# Designing a minibinder for a BolA family transcriptional regulator

The target is a BolA family transcriptional regulator from Betaproteobacteria.

Target sequence: MTPEFVQQLITDRLDATHVHVNGDGHHFYARIVSPRFEGLGLLARHRLVKDALKDVIDSGELHALSLEKTATPAEWAAQ

Starting binder sequence: QKEELIKIADKLLDILLKHAENNKEANEIVTQALDKFDFIKKQFSPFSSEFYKKLQRLFYSIFRKLKKVSGPDFEAFKIIFFQ

The two are predicted to dock like this:
């Protein structure tokens, strides 16, 4: 599992407009901008991402994923 | 009683996620704690003493690792879980 592959999964499954994934093959760190976060608090955003990636998390292919940023496009544009 | 604990824990996790947003180590700790909380909710009845004890241990571990979190929701949590 590579950071680039994780980035593509997040992009496709969350309709993300911006994704940056870093990691060492065991721990991955993601910064995600997605319209699917609209109206959601941070906890709900984290659960949405983890639910979207549940298959690769449960299989152990994606062992540890930390979400450093979960923003809507509006929040991203306003920074 | 136990439903209130879940709501308080959810609110505290939301605050901790915000606290950890720009700190890689803190974010890792809180994100793993979210997974453990969800497992505890799935595994134990919210009306059981085991549920309360597991939540207490979970949040105590988080606070030890994160050094300091403050605010009225955090102080309410301390009273409920650590009195």
């Amino acid at each position: 599992m590579t950071p680039e592959f994780v980035q593509q999964l997040i992009t496709d499954r969350l309709d993300a407009t911006h994704v940056h994934v870093n990691g060492d093959g065991h721990h991955f760190y993601a910064r995600i901008v997605s319209p699917r976060f609209e109206g959601l608090g941070l906890l709900a955003r984290h659960r949405l991402v983890k639910d979207a990636l549940k298959d690769v998390i449960d299989s152990g292919e994606l062992h540890a994923l930390s979400l450093e940023k979960t923003a809507t496009p509006a929040e991203w544009a306003a920074q | 009683q136990k439903e209130e604990l879940i709501k308080i824990a959810d609110k505290l996790l939301d605050i901790l996620l915000k606290h950890a947003e720009n700190n890689k180590e803190a974010n890792e700790i809180v994100t793993q704690a979210l997974d453990k909380f969800d497992f505890i909710k799935k595994q134990f009845s919210p009306f059981s003493s085991e549920f309360y004890k597991k939540l207490q241990r979970l949040f105590y571990s988080i606070f030890r690792k994160l050094k300091k979190v403050s605010g009225p929701d955090f102080e309410a949590f301390k009273i409920i879980f650590f009195q």

Every structure and binding outcome here is a computed prediction, with no measured affinity behind it.

## L17Y

The binder's L17, on helix 1, rests against the target's L42, L43 and H46. Is the L17Y variant predicted to gain or lose affinity compared with the starting design?

It loses affinity in the model. No reliable bound arrangement emerges, so its contacts are unknown. Tyrosine's larger, polar-tipped ring may fit this mostly hydrophobic patch poorly.

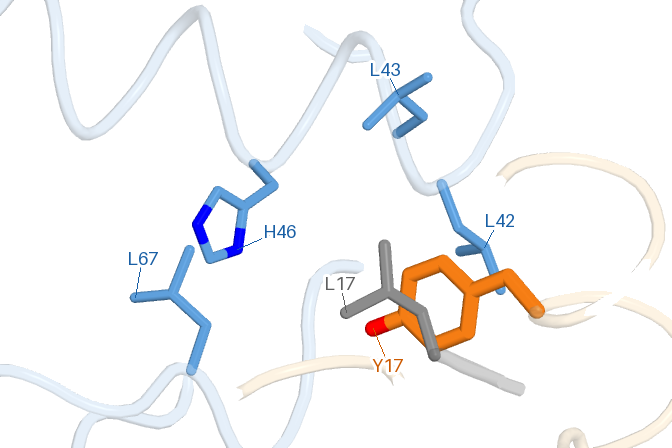
L17Y beside the target's L42, L43, H46 and L67, with the old side chain gray, the new one orange and target residues blue. Dashes in these pictures mark polar contacts in a single prediction; the description keeps to bonds found in a majority of the models.

## E21N

The binder's loop residue E21 forms a salt bridge with the target's K69. How does E21N stack up against the starting design on predicted binding?

It falls behind, and its placement is uncertain. Neutral asparagine cannot form a salt bridge, though its shorter reach or an effect on the loop could also matter.

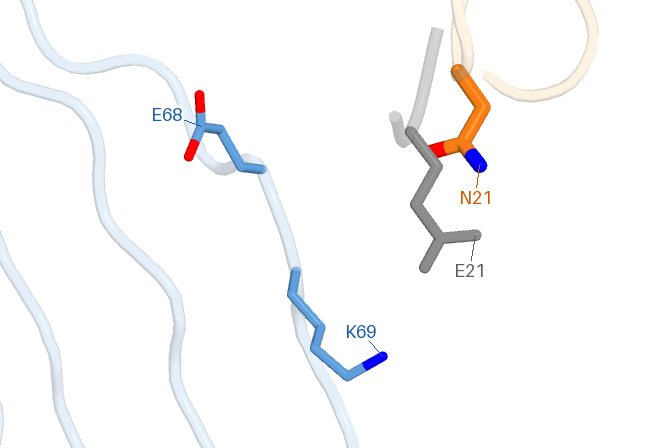
E21N with the target's E68 and K69.

## T31N

On helix 2, the binder's T31 lies against S66 in a target strand. What happens to predicted affinity when T31N is introduced?

It rises sharply, making this the best design so far. N31 still touches S66 and adds hydrogen bonds to the target's H46 and the backbone of L67. Its amide, both donor and acceptor, probably helps by linking the target's helix and strand. The binder's D14 also meets the target's L43 more closely, while the bridge from E21 to the target's K69 disappears and so looks dispensable.

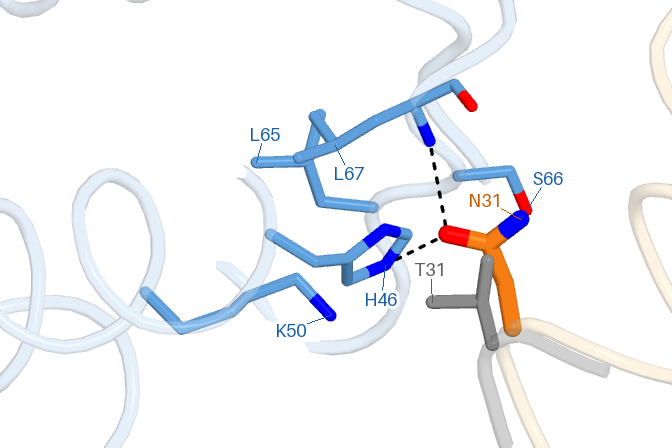
T31N with the target's H46, K50, L65, S66 and L67.

## K24M

The binder's K24, on helix 2, leans on the target's Y29. Does K24M bring about stronger predicted binding than the best design so far?

No, modelled binding weakens. M24 leaves Y29 and only grazes the target's E68. The lost ring contact is a likely cause, and methionine offers the nearby glutamate no good polar partner.

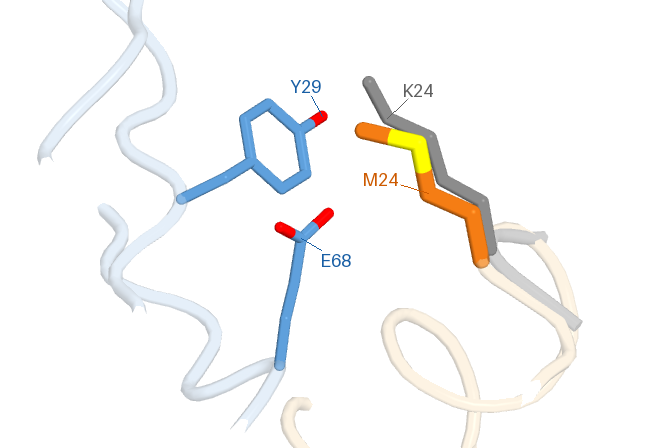
K24M with the target's Y29 and E68.

## L17E

The binder's L17 still sits against the target's L42, L43 and H46. Would you agree that L17E should bind better than the best design so far?

The prediction disagrees: it binds far worse, with no dependable placement. Pressing a carboxylate against leucines would probably strip away its water with little in return.

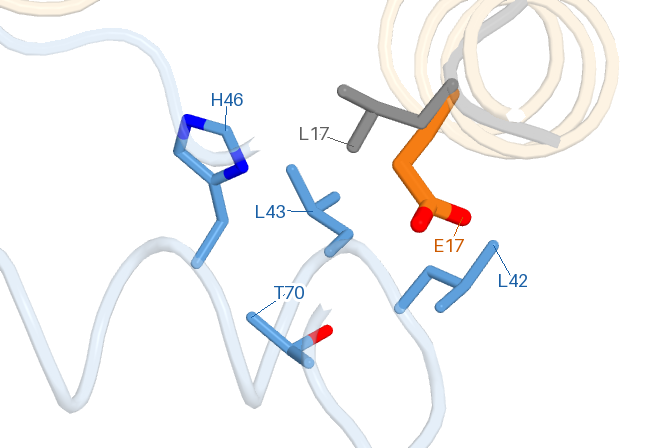
L17E, laid onto the earlier design's pose, with the target's L42, L43, H46 and T70.

## D10V+L34M+D38K

The binder's D10 (helix 1) and D38 (helix 2) form salt bridges with the target's R47. D10 also touches the target's L43, while the binder's L34 (helix 2) meets L43 and H46. Does D10V+L34M+D38K hurt or help predicted binding?

It hurts badly, leaving the bound arrangement unresolved. The target's R47 plausibly suffers from losing its acidic partners and facing a lysine, but no single substitution can be blamed.

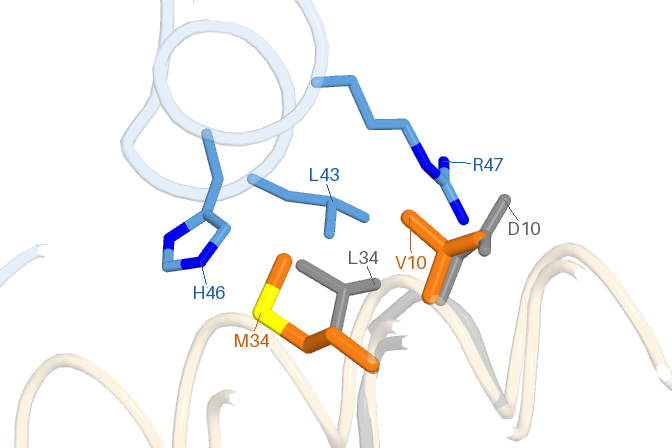
L34M and D10V, laid onto the earlier design's pose, with the target's L43, H46 and R47.

## D10W+K18F+D35E

Besides D10, which meets the target's L43 and R47, this variant changes the binder's K18 (helix 1), against the target's L42, and D35 (helix 2), paired with the target's K50. Is D10W+K18F+D35E expected to gain or lose affinity?

It loses a great deal in the model and cannot be placed reliably. The rings may crowd the target's helix, and tryptophan cannot replace a salt bridge. D35E keeps its charge, but its separate effect is unknown.

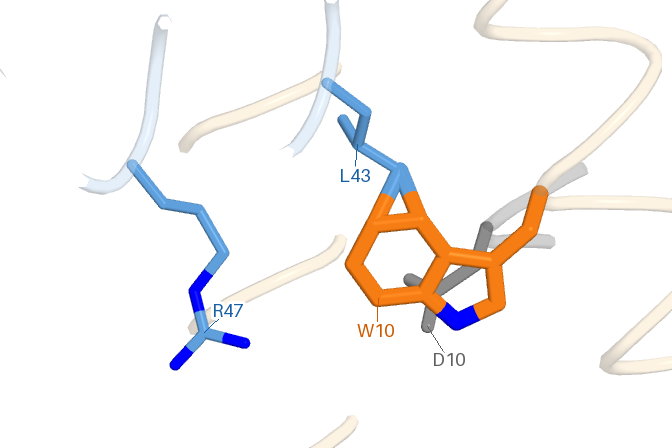
D10W with the target's L43 and R47.

## K18Y+E28Y+L34Y

The binder's K18 touches the target's L42, and its L34 touches L43 and H46. Its E28, on helix 2, lies against and hydrogen-bonds to the target's H27 and Y29. How does K18Y+E28Y+L34Y compare with the best design so far?

Its predicted binding is far behind, with no trustworthy pose. Together, the tyrosines may be too bulky for the helices to sit against the target.

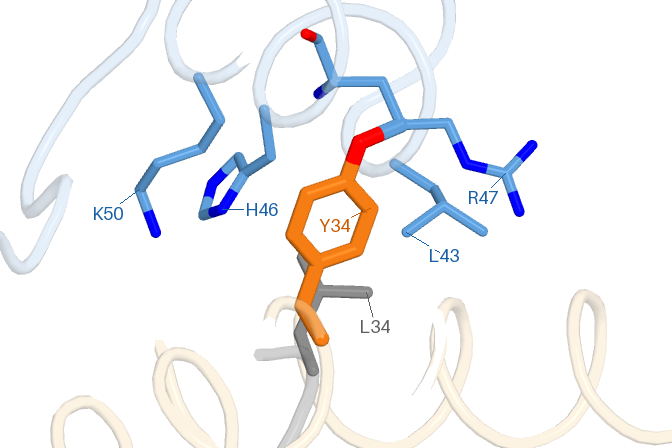
L34Y with the target's L43, H46, R47 and K50.

## N31L+D35Q+K42D

On helix 2, the binder's N31 hydrogen-bonds to the target's H46 and L67 backbone and touches S66. Its D35 pairs with the target's K50, and its K42 lies near the like-charged K54. What does N31L+D35Q+K42D do to predicted affinity?

Affinity falls steeply, and the placement becomes uncertain. Leucine cannot make the amide's hydrogen bonds, nor glutamine a salt bridge. Those losses may outweigh any relief of repulsion from K42D.

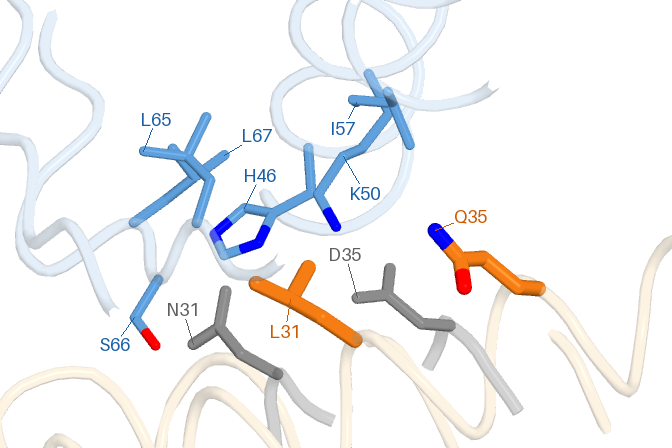
N31L and D35Q with the target's H46, K50, I57, L65, S66 and L67.

## L13F+I40L+Q56R

The binder's L13, I40 and Q56, on helices 1, 2 and 3 respectively, make no consistent target contact. Does L13F+I40L+Q56R bring about stronger predicted binding?

Yes, and all three are carried forward. The binder's F13 brushes the target's L43, while its L40 and R56 stay off the interface. Extra hydrophobic contact or a steadier fold might contribute, but so faint a touch explains little.

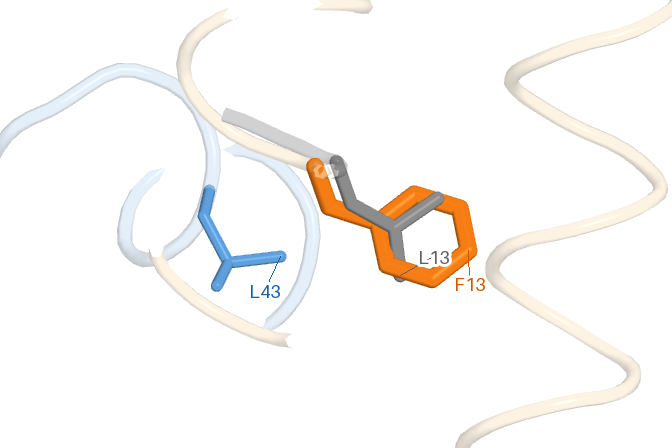
L13F with the target's L43.

## K24H

The binder's K24 continues to rest on the target's Y29. Would you agree that K24H should outperform the best design so far?

The model rates them about equal, so lysine stays. H24 keeps the Y29 contact and hydrogen-bonds to the target's E68, while the binder's E28 gains a hydrogen bond to the target's S66. Set beside K24M, this suggests the position suits a polar side chain that stays against Y29.

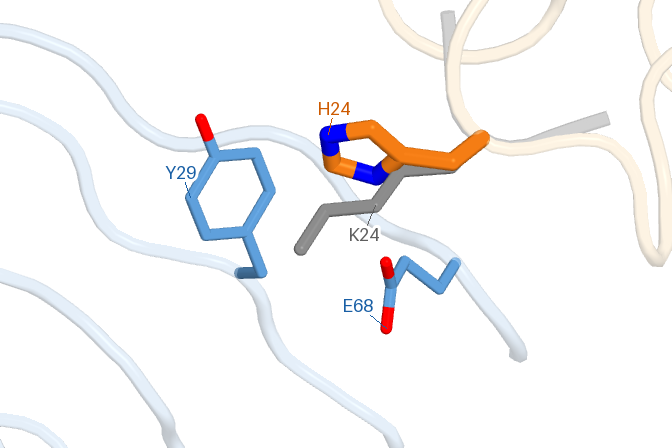
K24H with the target's Y29 and E68.

## L34I

The binder's L34 sits against the target's L43 and H46. Does the isomeric swap L34I hurt or help predicted binding?

It helps, and isoleucine is kept. I34 touches the same target residues, and the binder's F13 now settles against L43. Moving the side chain's branch probably lets this hydrophobic cluster fit more snugly.

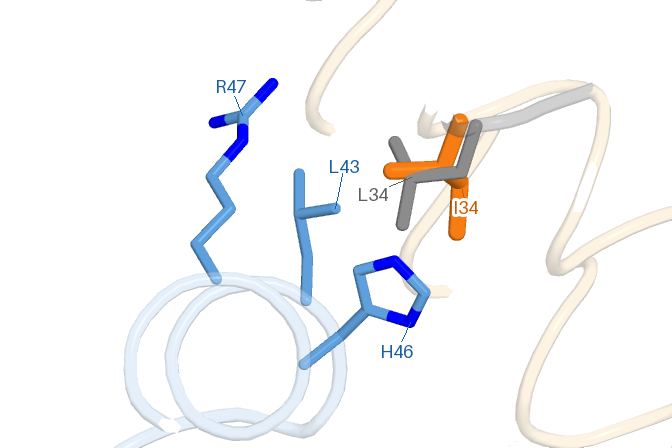
L34I with the target's L43, H46 and R47.

## K41Q

The binder's K41, on helix 2, lies close to the target's R47, and both are positive. Is K41Q predicted to gain or lose affinity?

It loses affinity in the model. Q41 makes only glancing contact with R47, and the contacts do not explain the loss. Removing an apparent repulsion is no guarantee of improvement.

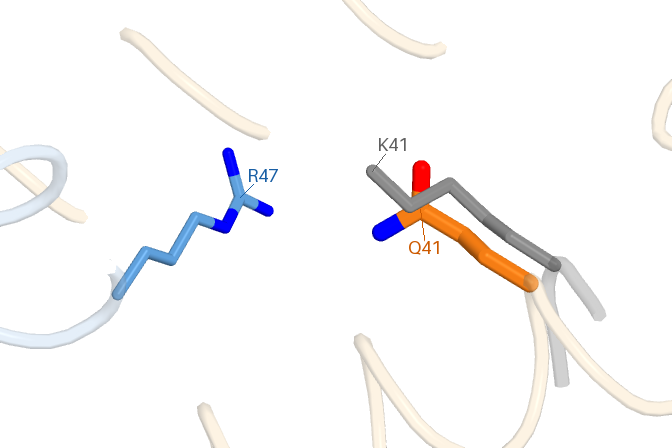
K41Q with the target's R47.

## N31D+Q43K+R64Q

The binder's N31 meets the target's H46, S66 and L67 backbone, whereas its Q43 (helix 2) and R64 (helix 3) have no lasting target contact. How does N31D+Q43K+R64Q stack up against the best design so far?

It is predicted to bind far worse. D31 keeps the target's H46 and S66 and gains a salt bridge with K50, but loses the hydrogen bond to L67. Aspartate cannot donate to a backbone carbonyl, which may be the problem. The binder's K43 and Q64 remain off the interface, though indirect effects are possible.

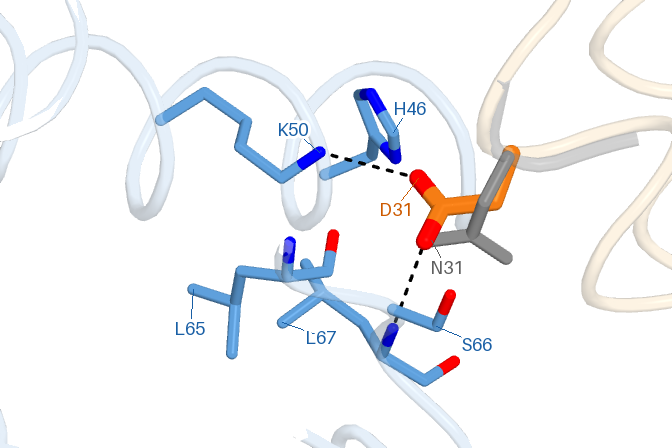
N31D with the target's H46, K50, L65, S66 and L67.

## K18E+E21Q+N27I

The binder's K18 and E21 now only skim the target's L42 and E68, respectively. Its N27, on helix 2, hydrogen-bonds to the target's L67 backbone. What happens to predicted affinity with K18E+E21Q+N27I?

It rises, and all three substitutions are kept. E18 and Q21 lightly touch the target's L42, while I27 gives up the hydrogen bond and lies against the target's E68. Covering that glutamate's carbon stem and removing a nearby negative charge may both help, but their shares cannot be separated.

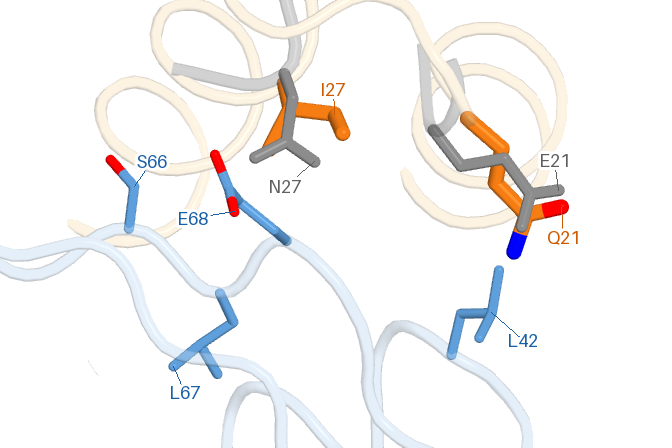
N27I and E21Q with the target's L42, S66, L67 and E68.

## F74L

The binder's F74, on helix 4, has no persistent target contact. Does F74L produce stronger predicted binding than the best design so far?

No, modelled binding weakens. L74 also stays clear of the target, so contacts offer no explanation. The smaller side chain may support the binder's fold less well.

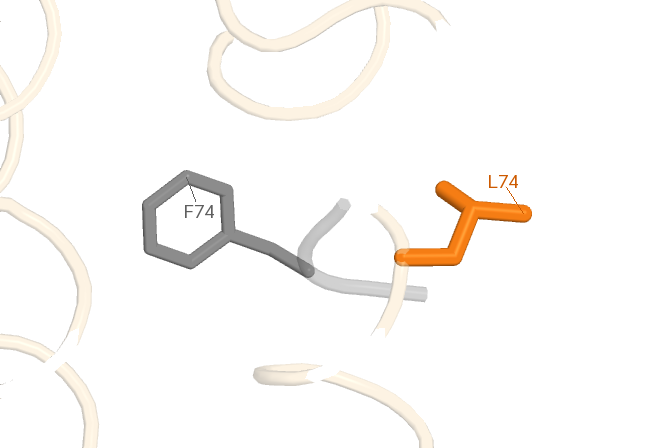
F74L, with the old binder laid onto the new pose and no target residue close enough to draw.

## I6V+L17M+K24H

The binder's I6, on helix 1, makes no regular target contact. Its L17 meets the target's L42 and L43, and its K24 touches Y29 and now forms a salt bridge with E68. Would you agree that I6V+L17M+K24H should bind better?

The prediction disagrees: it binds far worse. V6 grazes the target's L43, M17 leaves the leucines for E68, and H24 keeps Y29 but trades its salt bridge for a hydrogen bond. The binder's D10 abandons the target's R47 for G41 and L42, and the binder's D14 loses its hydrogen bond to the target's L43 backbone. Helix 1 seems to have lost its seating.

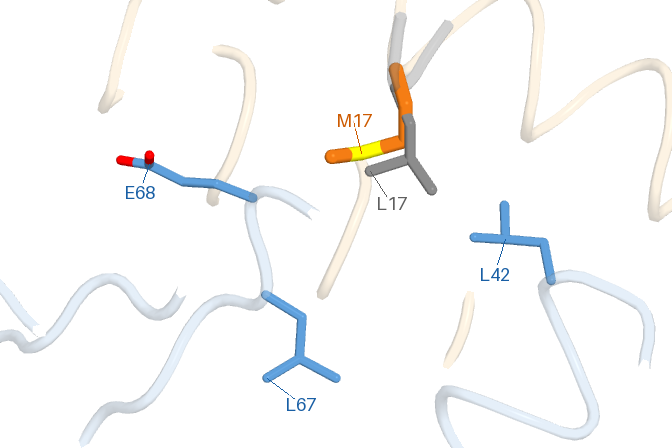
L17M, with the old binder laid onto the new pose, beside the target's L42, L67 and E68.

## L17M+K24H+R64A

Again the binder's L17 meets the target's L42 and L43, and its K24 meets Y29 and E68, while its R64 is off the interface. Does L17M+K24H+R64A hurt or help predicted binding?

It hurts greatly, and the binder shifts. M17 touches the target's L42 and E68, H24 meets Y29 and hydrogen-bonds to E68, and A64 stays away. The binder's D10 swaps the target's R47 for G41 and the backbone of L42 and L43. Hydrogen bonds from the binder's D14 and N31 to the target's L43 and H46, respectively, disappear. K24H alone was neutral in an earlier design, so L17M is the likelier culprit in both variants, though it is never tested alone.

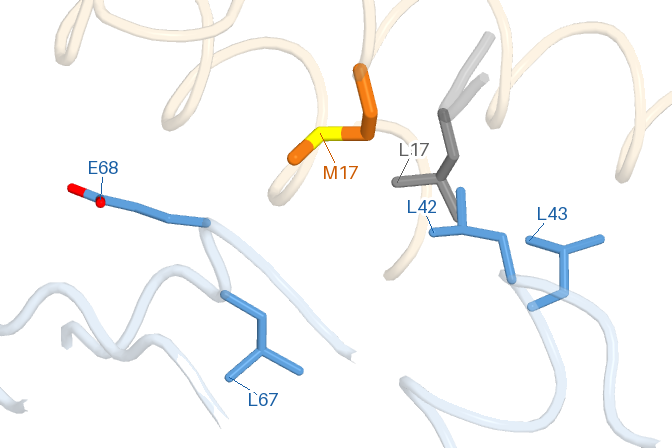
L17M with the target's L42, L43, L67 and E68.

## What this target wants from a binder

The best design overall carries L13F+K18E+E21Q+N27I+T31N+L34I+I40L+Q56R. It is predicted to bind far better than the starting design, with a confidently modelled interface.

Final binder sequence: QKEELIKIADKLFDILLEHAQNNKEAIEIVNQAIDKFDFLKKQFSPFSSEFYKKLRRLFYSIFRKLKKVSGPDFEAFKIIFFQ

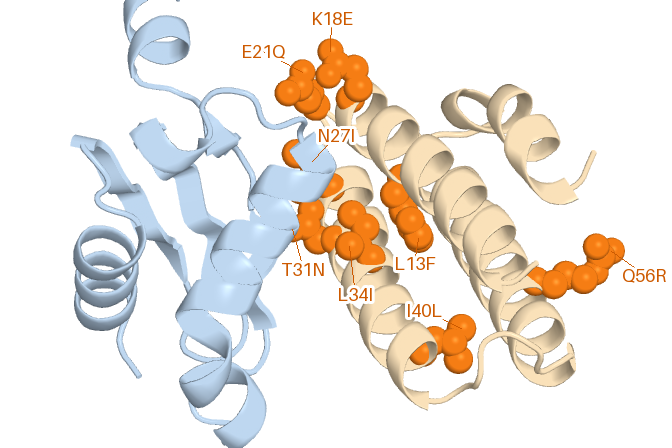
The final complex, with the target pale blue, the binder pale orange and side chains that differ from the start as orange spheres.

The predictions favor hydrophobic cover for the target's L42, L43 and H46, supplied by the binder's L17, I34 and F13. Beside it, they favor asparagine at binder position 31, hydrogen-bonded to the target's H46 and L67 backbone.

Polar contacts surround this center. The binder's acidic D10 and D38 pair with the target's R47, and its D35 with K50, while its D14 and E28 hydrogen-bond to the target's L43 backbone and H27. Binder position 24 suits lysine or histidine against the target's Y29 and E68, with the binder's I27 also resting on E68.

The predictions argue against tyrosine, glutamate and probably methionine at binder position 17, methionine at 24 and asparagine at 21. They also disfavor combinations that add several aromatic rings to the interface, remove the acidic partners of the target's R47 and K50, or replace the binder's N31. Finally, they favor keeping the binder's K41 and F74, even though target contacts do not show why.